The target is a cupin from Actinomycetes.

Target sequence: MIEDALSVTPVTPAGEVTVVAASFGELVEAHPGQPGRVASSRVLKADGVRLVHLAFDDGQQLTEHTAPVPILLQCVTGRFTIEVAERRIELAPGGIVHLTRRLPHAVTAHGESRLLITLLDSADWD

Starting binder sequence: GRVFSSRDEARRAARRDFRRIRRRARRRGRRRNVEFEVVYRNKDGEVTVFRLNLDDIDEDDFFDIMEDMFDLFISEDASDFELELVLLN

Folding the sequences together gives this model.
């Protein structure tokens, strides 16, 4: 069981270990969705990395945008369509896609769905 | 206004609003469990929220979280979006 269900976690100090969640089930339980809204929680911020959990209702989207750093998009529960680079990529639970920095993308949830985004802060990637 | 033409404009407004929430809480004698949301609405009407508690963050933490929101949801050259801080309790 995750001890605290924080919407924003403190920055992890160097030399320390943070358990973000012992399982995806615990992660999902700790961060409930909000009807009609994409609910966001930063579940880790540490040197070079941020993790954010997103809870979507059926049909909710993040319409086309860019992130300034490379990211991983990972389906925790439900199903997502990722539109990127003229492709439509379907993610089922456990599916992972990597996007390079500033690559335009859109995300659509099919059913109540949970997405984990990892932001990779530490490198000059193009 | 509620509609911003740039991330910089939104940053300035968010700083003012965060300070206002903090001042209001202190004026009312509240030091614990002051909850608010940062609410982002894009040009297509989609709403994303971060729920925050003043127990957990100072002003520097708040700006750090704002940058997380920008990096996740709002392109560097975005315009015509709404961003608002909403006190919950």
């Amino acid at each position: 069981m995750i001890e605290d269900a924080l919407s924003v976690t403190p920055v992890t100090p160097a030399g320390e270990v943070t358990v973000v969640a012992a399982s995806f089930g615990e992660l999902v339980e700790a961060h409930p969705g909000q009807p009609g809204r994409v609910a966001s929680s930063r579940v880790l911020k540490a040197d070079g990395v941020r993790l954010v959990h997103l809870a979507f209702d059926d049909g909710q989207q993040l319409t086309e945008h860019t992130a300034p750093v490379p990211i991983l998009l990972q389906c925790v529960t439900g199903r997502f369509t990722i539109e990127v680079a003229e492709r439509r990529i379907e993610l089922a639970p456990g599916g992972i896609v990597h996007l390079t920095r500033r690559l335009p993308h859109a995300v659509t949830a099919h059913g109540e769905s949970r997405l984990l985004i990892t932001l990779l802060d530490s490198a000059d990637w193009d | 206004g509620r509609v911003f033409s740039s991330r910089d404009e939104a940053r300035r407004a968010a700083r003012r609003d965060f300070r206002r929430i903090r001042r209001r809480a202190r004026r009312r004698g509240r030091r614990r469990n002051v909850e608010f949301e940062v609410v982002y609405r894009n040009k297509d009407g989609e709403v994303t929220v971060f729920r925050l508690n003043l127990d957990d963050i100072d002003e520097d933490d708040f700006f750090d979280i704002m940058e997380d929101m920008f990096d996740l949801f709002i392109s560097e050259d975005a315009s015509d979006f709404e961003l608002e801080l909403v006190l919950l309790n």

All structures and binding outcomes here are predictions drawn from modeled complexes, not measurements.

The E46A/L72I variant, set against the starting design as baseline, is predicted to be an equivalent binder. Binder Glu46, on the second strand, only grazes the target, so alanine gives up little. On the second helix, isoleucine at 72 loses leucine's contact with target Ile117 but still meets Val52 and Leu119, suggesting that this hydrophobic patch accepts some change of shape. Neither mutation is kept.

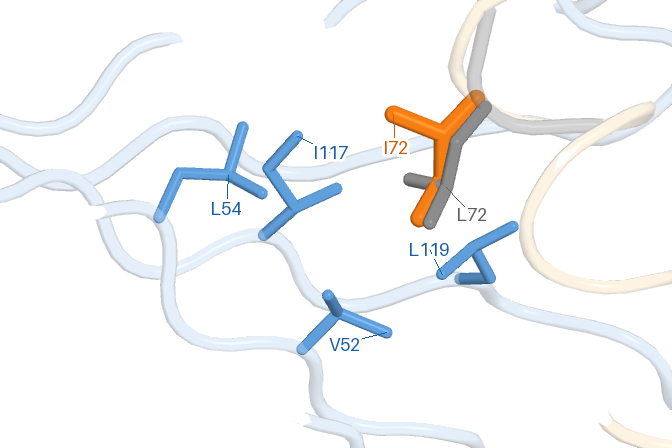
L72I near target Val52, Leu54, Ile117 and Leu119, with the old side chain gray, the new one orange and target residues blue. Throughout, dashed lines are the polar contacts of just the one model drawn; the text goes by what most predictions agree on, which may be fewer bonds.

As a result of E37Q/F73P, much predicted affinity is lost, and no reliable complex emerges. In the baseline, Glu37 on the first strand forms a salt bridge with target Arg37, while Phe73 rests against target Ser40, Leu54 and Leu62. Glutamine removes the charge, and proline removes the aromatic ring and may distort the second helix. Either could be responsible.

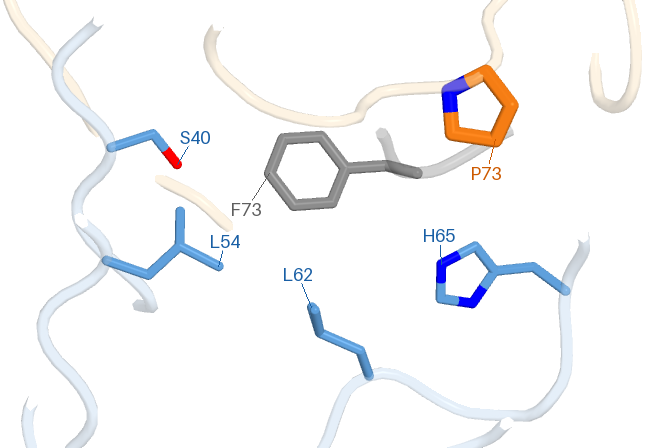
F73P laid onto the baseline pose, with target Ser40, Leu54, Leu62 and His65.

Were the binder to take on E37L/S75A, the expected result would be a large loss of binding. Leucine merely brushes target Gln34 and Arg37 where glutamate made a salt bridge, and alanine lacks the hydroxyl that joins the binder's loop residue Ser75 to the backbone of target Thr66. Both polar links vanish together, so their costs cannot be separated.

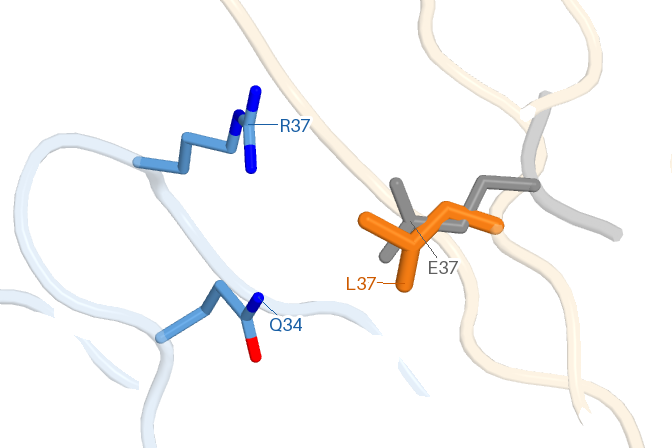
E37L beside target Gln34 and Arg37.

The computed effect of D44Q on binding is neutral. In the loop leading into the binder's second strand, glutamine keeps aspartate's hydrogen bond to target Thr63, though it no longer packs against that residue. The position appears to manage without a negative charge. The baseline stands.

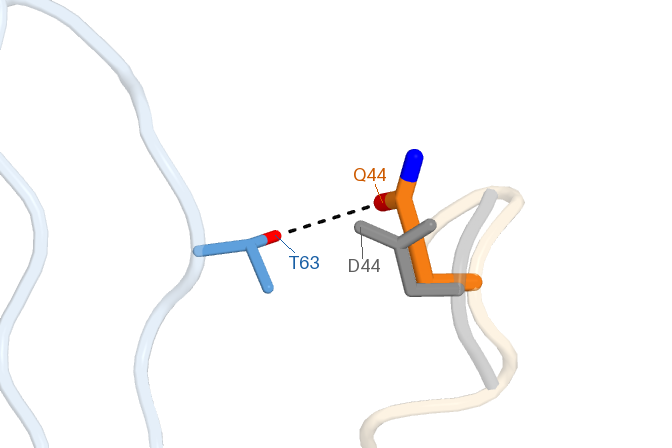
D44Q beside target Thr63.

Judged against the baseline, the R24E variant's modeled hold on the target is neither firmer nor looser. Position 24 lies on the binder's first helix and makes no lasting target contact with either side chain, which probably explains why a charge reversal goes unnoticed. The mutation is set aside.

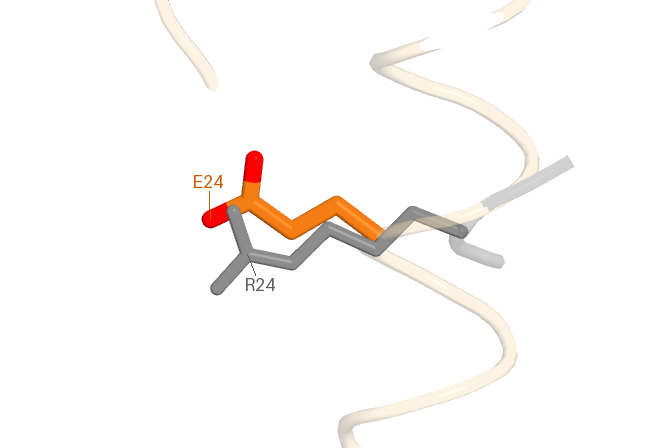
R24E, with no target residue close enough to draw.

If D68S were made, predicted binding would be severely compromised, with no trustworthy pose remaining. Asp68, on the binder's second helix, forms salt bridges with target Arg42 and Arg50. A short, neutral serine cannot balance those charges, which plausibly accounts for the loss in this sequence.

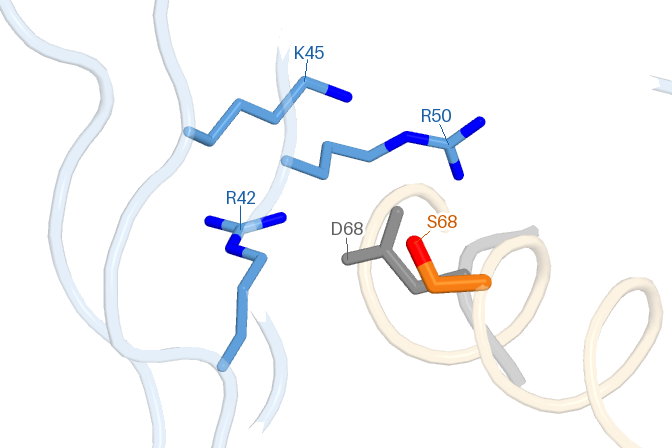
D68S laid onto the baseline pose, with target Arg42, Lys45 and Arg50.

The E46A/D56A variant is predicted to bind as well as the baseline, which stays in place. Binder Glu46 sits at the fringe of target Gln60, Gln61 and Thr63, and the binder's loop residue Asp56 only skims target Leu6. Trimming both to alanine seems to remove little that matters.

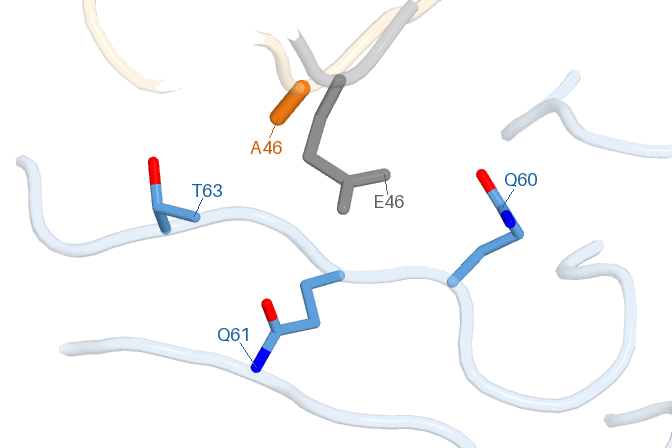
E46A near target Gln60, Gln61 and Thr63.

With E46Q/D71S, predicted affinity is lost. Glutamine at 46 gains packing and a hydrogen bond with target Gln61. Serine at 71, on the second helix, still touches target Pro68 but forfeits aspartate's salt bridge to Arg50. Binder Asp44 and Ser75 also lose their hydrogen bonds to target Thr63 and Thr66. The missing salt bridge is a likely contributor, though this step does not isolate it.

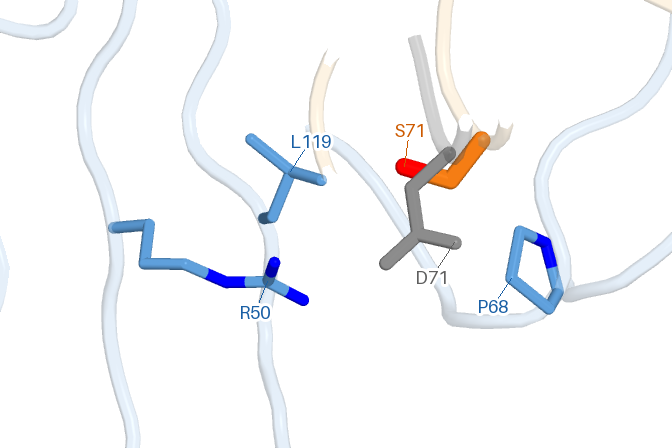
D71S with target Arg50, Pro68 and Leu119.

Were the binder to adopt E46K/D68S, the expected result would be no change in binding. Lysine at 46 settles against target Thr63, and serine at 68 makes hydrogen bonds to target Arg42 and Arg50 in place of the salt bridges. D68S alone was heavily penalized, so the charge at 68 is not needed in every context, although the contacts do not explain how a distant lysine compensates. The pair is not retained.

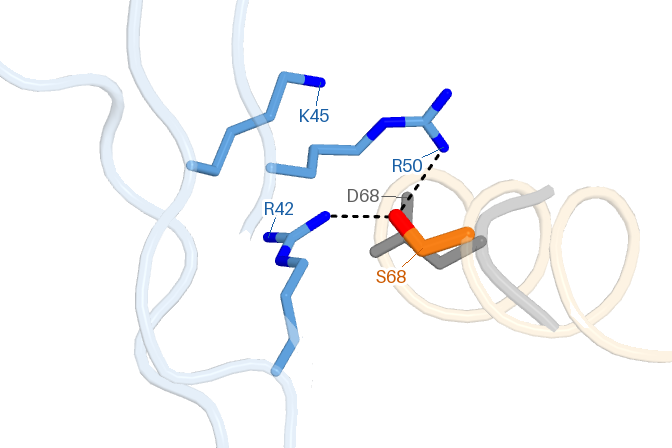
D68S with target Arg42, Lys45 and Arg50.

For R51K, the predicted effect on binding is neutral. This residue on the binder's second strand bonds to target Ser7 through its backbone, which lysine supplies just as arginine does. The baseline is unchanged.

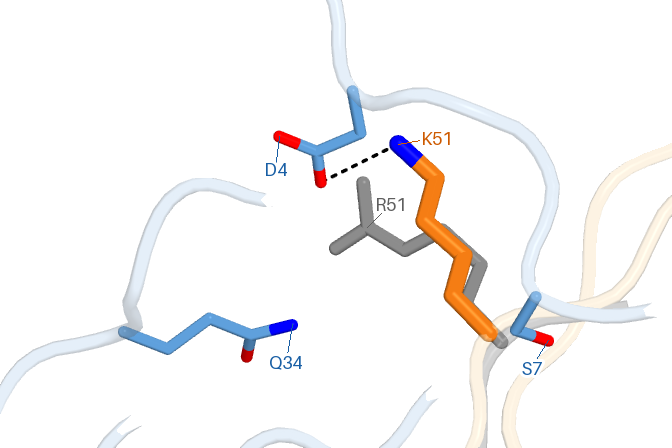
R51K near target Asp4, Ser7 and Gln34.

The D68Y variant's modeled hold on the target is far looser than the baseline's, and no dependable pose is found. Tyrosine removes the carboxylate facing target Arg42 and Arg50 and puts a large ring in its place. Lost charge pairing and crowding may both contribute.

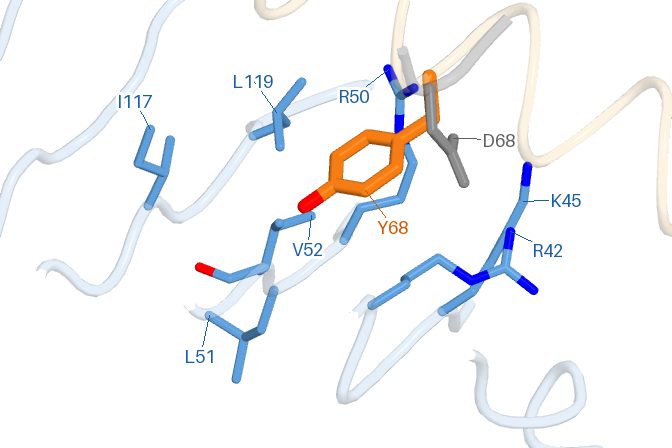
D68Y laid onto the baseline pose, with target residues including Arg42, Arg50, Val52 and Leu119.

If E46N were made, binding would probably be improved, according to the prediction. Where glutamate made only glancing contact, the shorter, neutral asparagine packs against target Gln61, and neighboring binder Val47 comes to rest on target Arg37. Since alanine brought no gain in either of its pairings, a better local fit is a likelier explanation than removal of charge alone. E46N becomes the baseline.

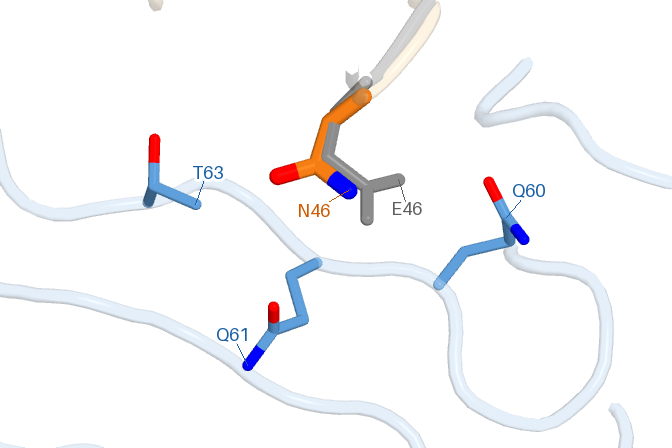
E46N near target Gln60, Gln61 and Thr63.

The D71W/I74H variant, set against this baseline, is predicted to be a weaker binder. Tryptophan keeps contact with target Pro68 but abandons Arg50, while the loop residue at 74 trades a faint contact with target Thr66 for one with His65. Binder Ser75 also loses its hydrogen bonds to target Thr66. The damage may come from the lost salt bridge, a disturbed loop, or both.

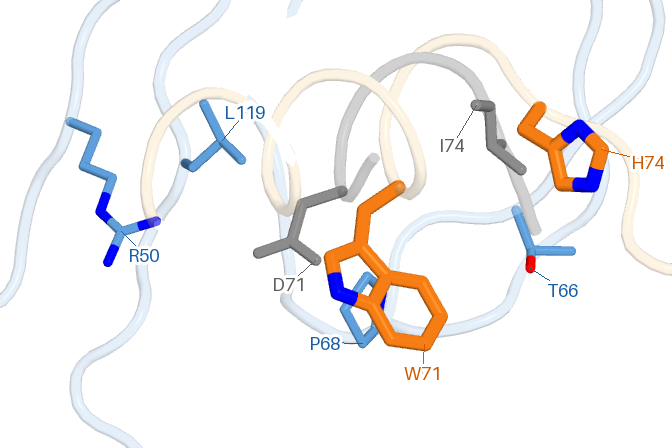
D71W and I74H with target Arg50, Thr66, Pro68 and Leu119.

As a result of V47E, predicted affinity is neither gained nor lost. Glutamate replaces valine's packing on target Arg37 with a salt bridge, and the strand's backbone pairing with target Val38 persists. An exposed ion pair must compete with water, so it may be worth no more than the contact it replaces. Valine stays.

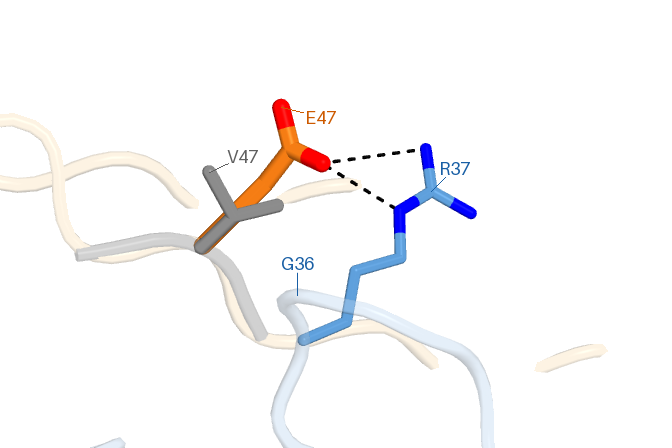
V47E beside target Gly36 and Arg37.

Were the binder to take on F50S/D61E, the expected result would be an improvement in binding. On the second strand, phenylalanine lay against target Ser40 and Ser41, whereas serine hydrogen-bonds to Ser40, arguably a better match for this polar spot. Binder Asn46 also gains packing and hydrogen bonds with target Thr63. Position 61, on the second helix, makes no persistent contact before or after, but an indirect contribution cannot be excluded. Both mutations enter the baseline.

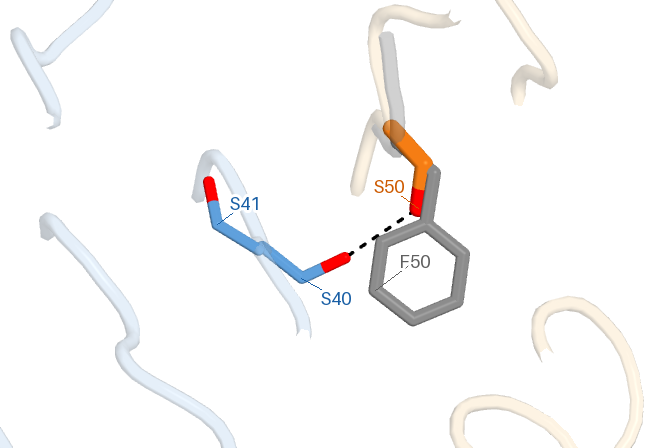
F50S beside target Ser40 and Ser41.

For D64Y/D71F, the computed verdict on binding is strongly unfavorable. These second-helix aspartates formed salt bridges with target Lys45 and Arg50, respectively. Tyrosine at 64 instead leans on target Arg50, phenylalanine at 71 keeps only target Pro68, and the binder shifts position. Binder Glu61 picks up salt bridges to target Arg42 and Lys45, but Asp44 lets go of target Thr63. The rings seem poor substitutes for acids along this basic surface.

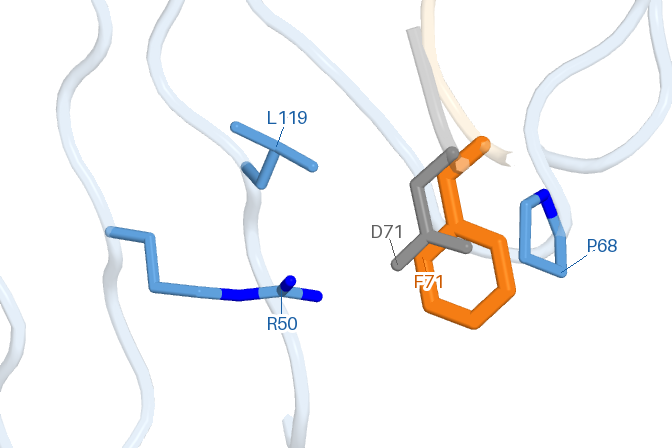
D71F with target Arg50, Pro68 and Leu119.

Judged against the baseline, the N46F/D71Y variant's predicted hold is much looser. Phenylalanine packs on target Leu62 but cannot make asparagine's hydrogen bonds to Thr63, and binder Asn42 loses its bond there too. Tyrosine spreads over target Pro68, Val69 and Leu119 at the price of the Arg50 salt bridge. The added nonpolar contact apparently fails to repay the polar links lost at the two sites.

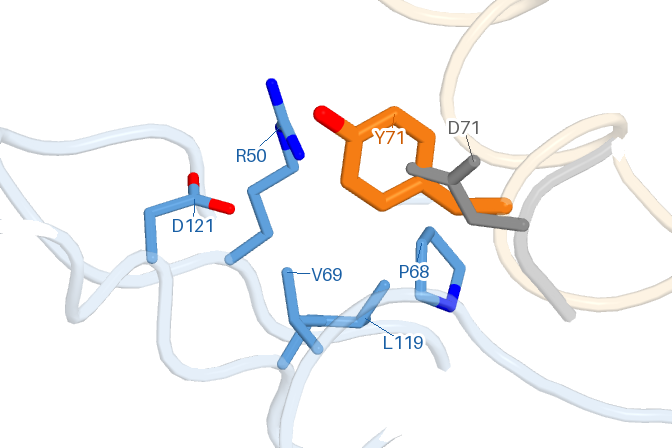
D71Y with target Arg50, Pro68, Val69, Leu119 and Asp121.

If N46D/T48V were made, modeled binding would probably be improved. Aspartate preserves the hydrogen bonds to the backbone and side chain of target Thr63, and its packing moves from Gln61 to Leu62. Valine keeps threonine's branched shape while offering target Val38 a wholly nonpolar partner. Binder Val49 and Ser50 each give up a hydrogen bond to target Ser40, yet the strands remain paired. Either mutation could supply the gain, and both are carried forward.

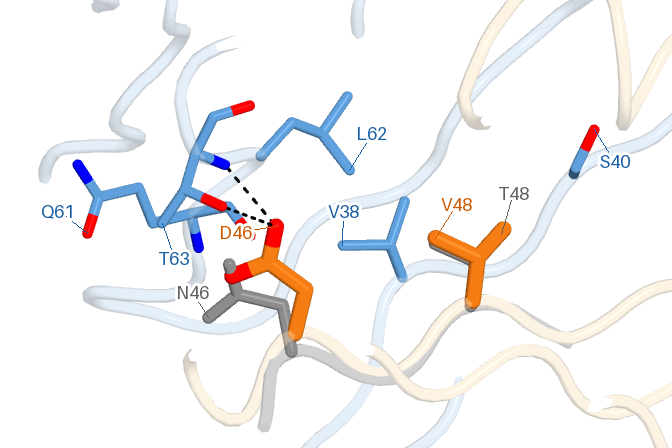
N46D and T48V with target Val38, Ser40, Gln61, Leu62 and Thr63.

The E61N variant is predicted to be a far weaker binder than the baseline, and it yields no credible pose. Binder Glu61 has no stable target contact, so the contacts do not explain this result. Aspartate and glutamate both support a complex here, hinting at a role for negative charge. The mutation is discarded.

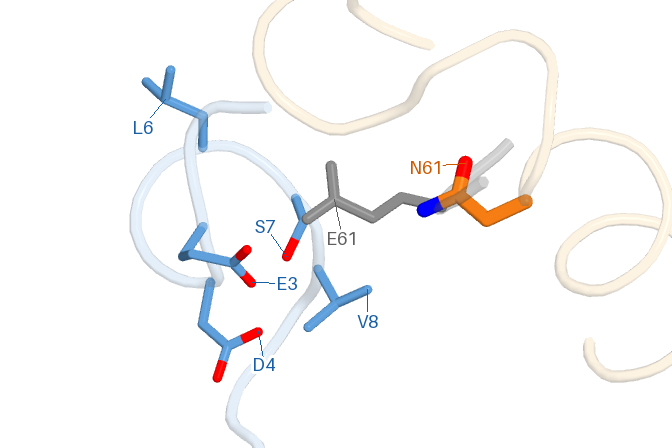
E61N laid onto the baseline pose, with target Glu3, Asp4, Leu6, Ser7 and Val8.

The best design carries E46D/T48V/F50S/D61E relative to the start. It is predicted to bind far better, with a confidently modeled interface.

Final binder sequence: GRVFSSRDEARRAARRDFRRIRRRARRRGRRRNVEFEVVYRNKDGDVVVSRLNLDDIDEDEFFDIMEDMFDLFISEDASDFELELVLLN

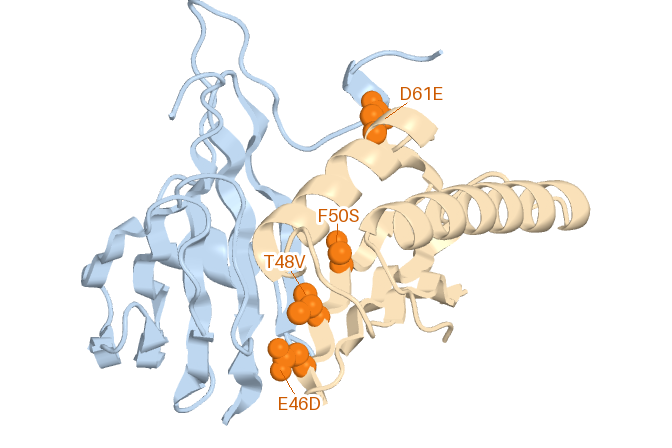
The whole final complex, with the target pale blue, the binder pale orange and the side chains that differ from the start as orange spheres.

For this target, the predictions favor a binder that pairs a strand with the cupin's sheet and lays an acidic helix beside it. Binder Val49 makes backbone bonds to target Val38 and Ser40, flanked by valine at 48 and serine at 50, each of which arrived with a companion mutation. Target Thr63 suits hydrogen-bonding partners at binder positions 42, 44 and 46, with a short asparagine or aspartate preferred at 46.

The favored designs meet the target's basic residues with acids: Asp64 for Lys45, Asp68 for Arg42 and Arg50, Asp71 for Arg50, Glu37 for Arg37 and Glu76 for Arg102. Every variant lacking Glu37 or Asp71 is predicted to bind worse, though each carries a second mutation, and loss of Asp68 is tolerated only as serine alongside Lys46. Leucine or isoleucine at binder position 72 covers target Val52 and Leu119, Phe73 rests on target Leu62, and Ser75 bonds to target Thr66.

The predictions argue against aromatic rings in place of the helix's aspartates or at 46, against proline at 73, and against trading the acid at 61 for asparagine, even though that position makes no steady contact with the target.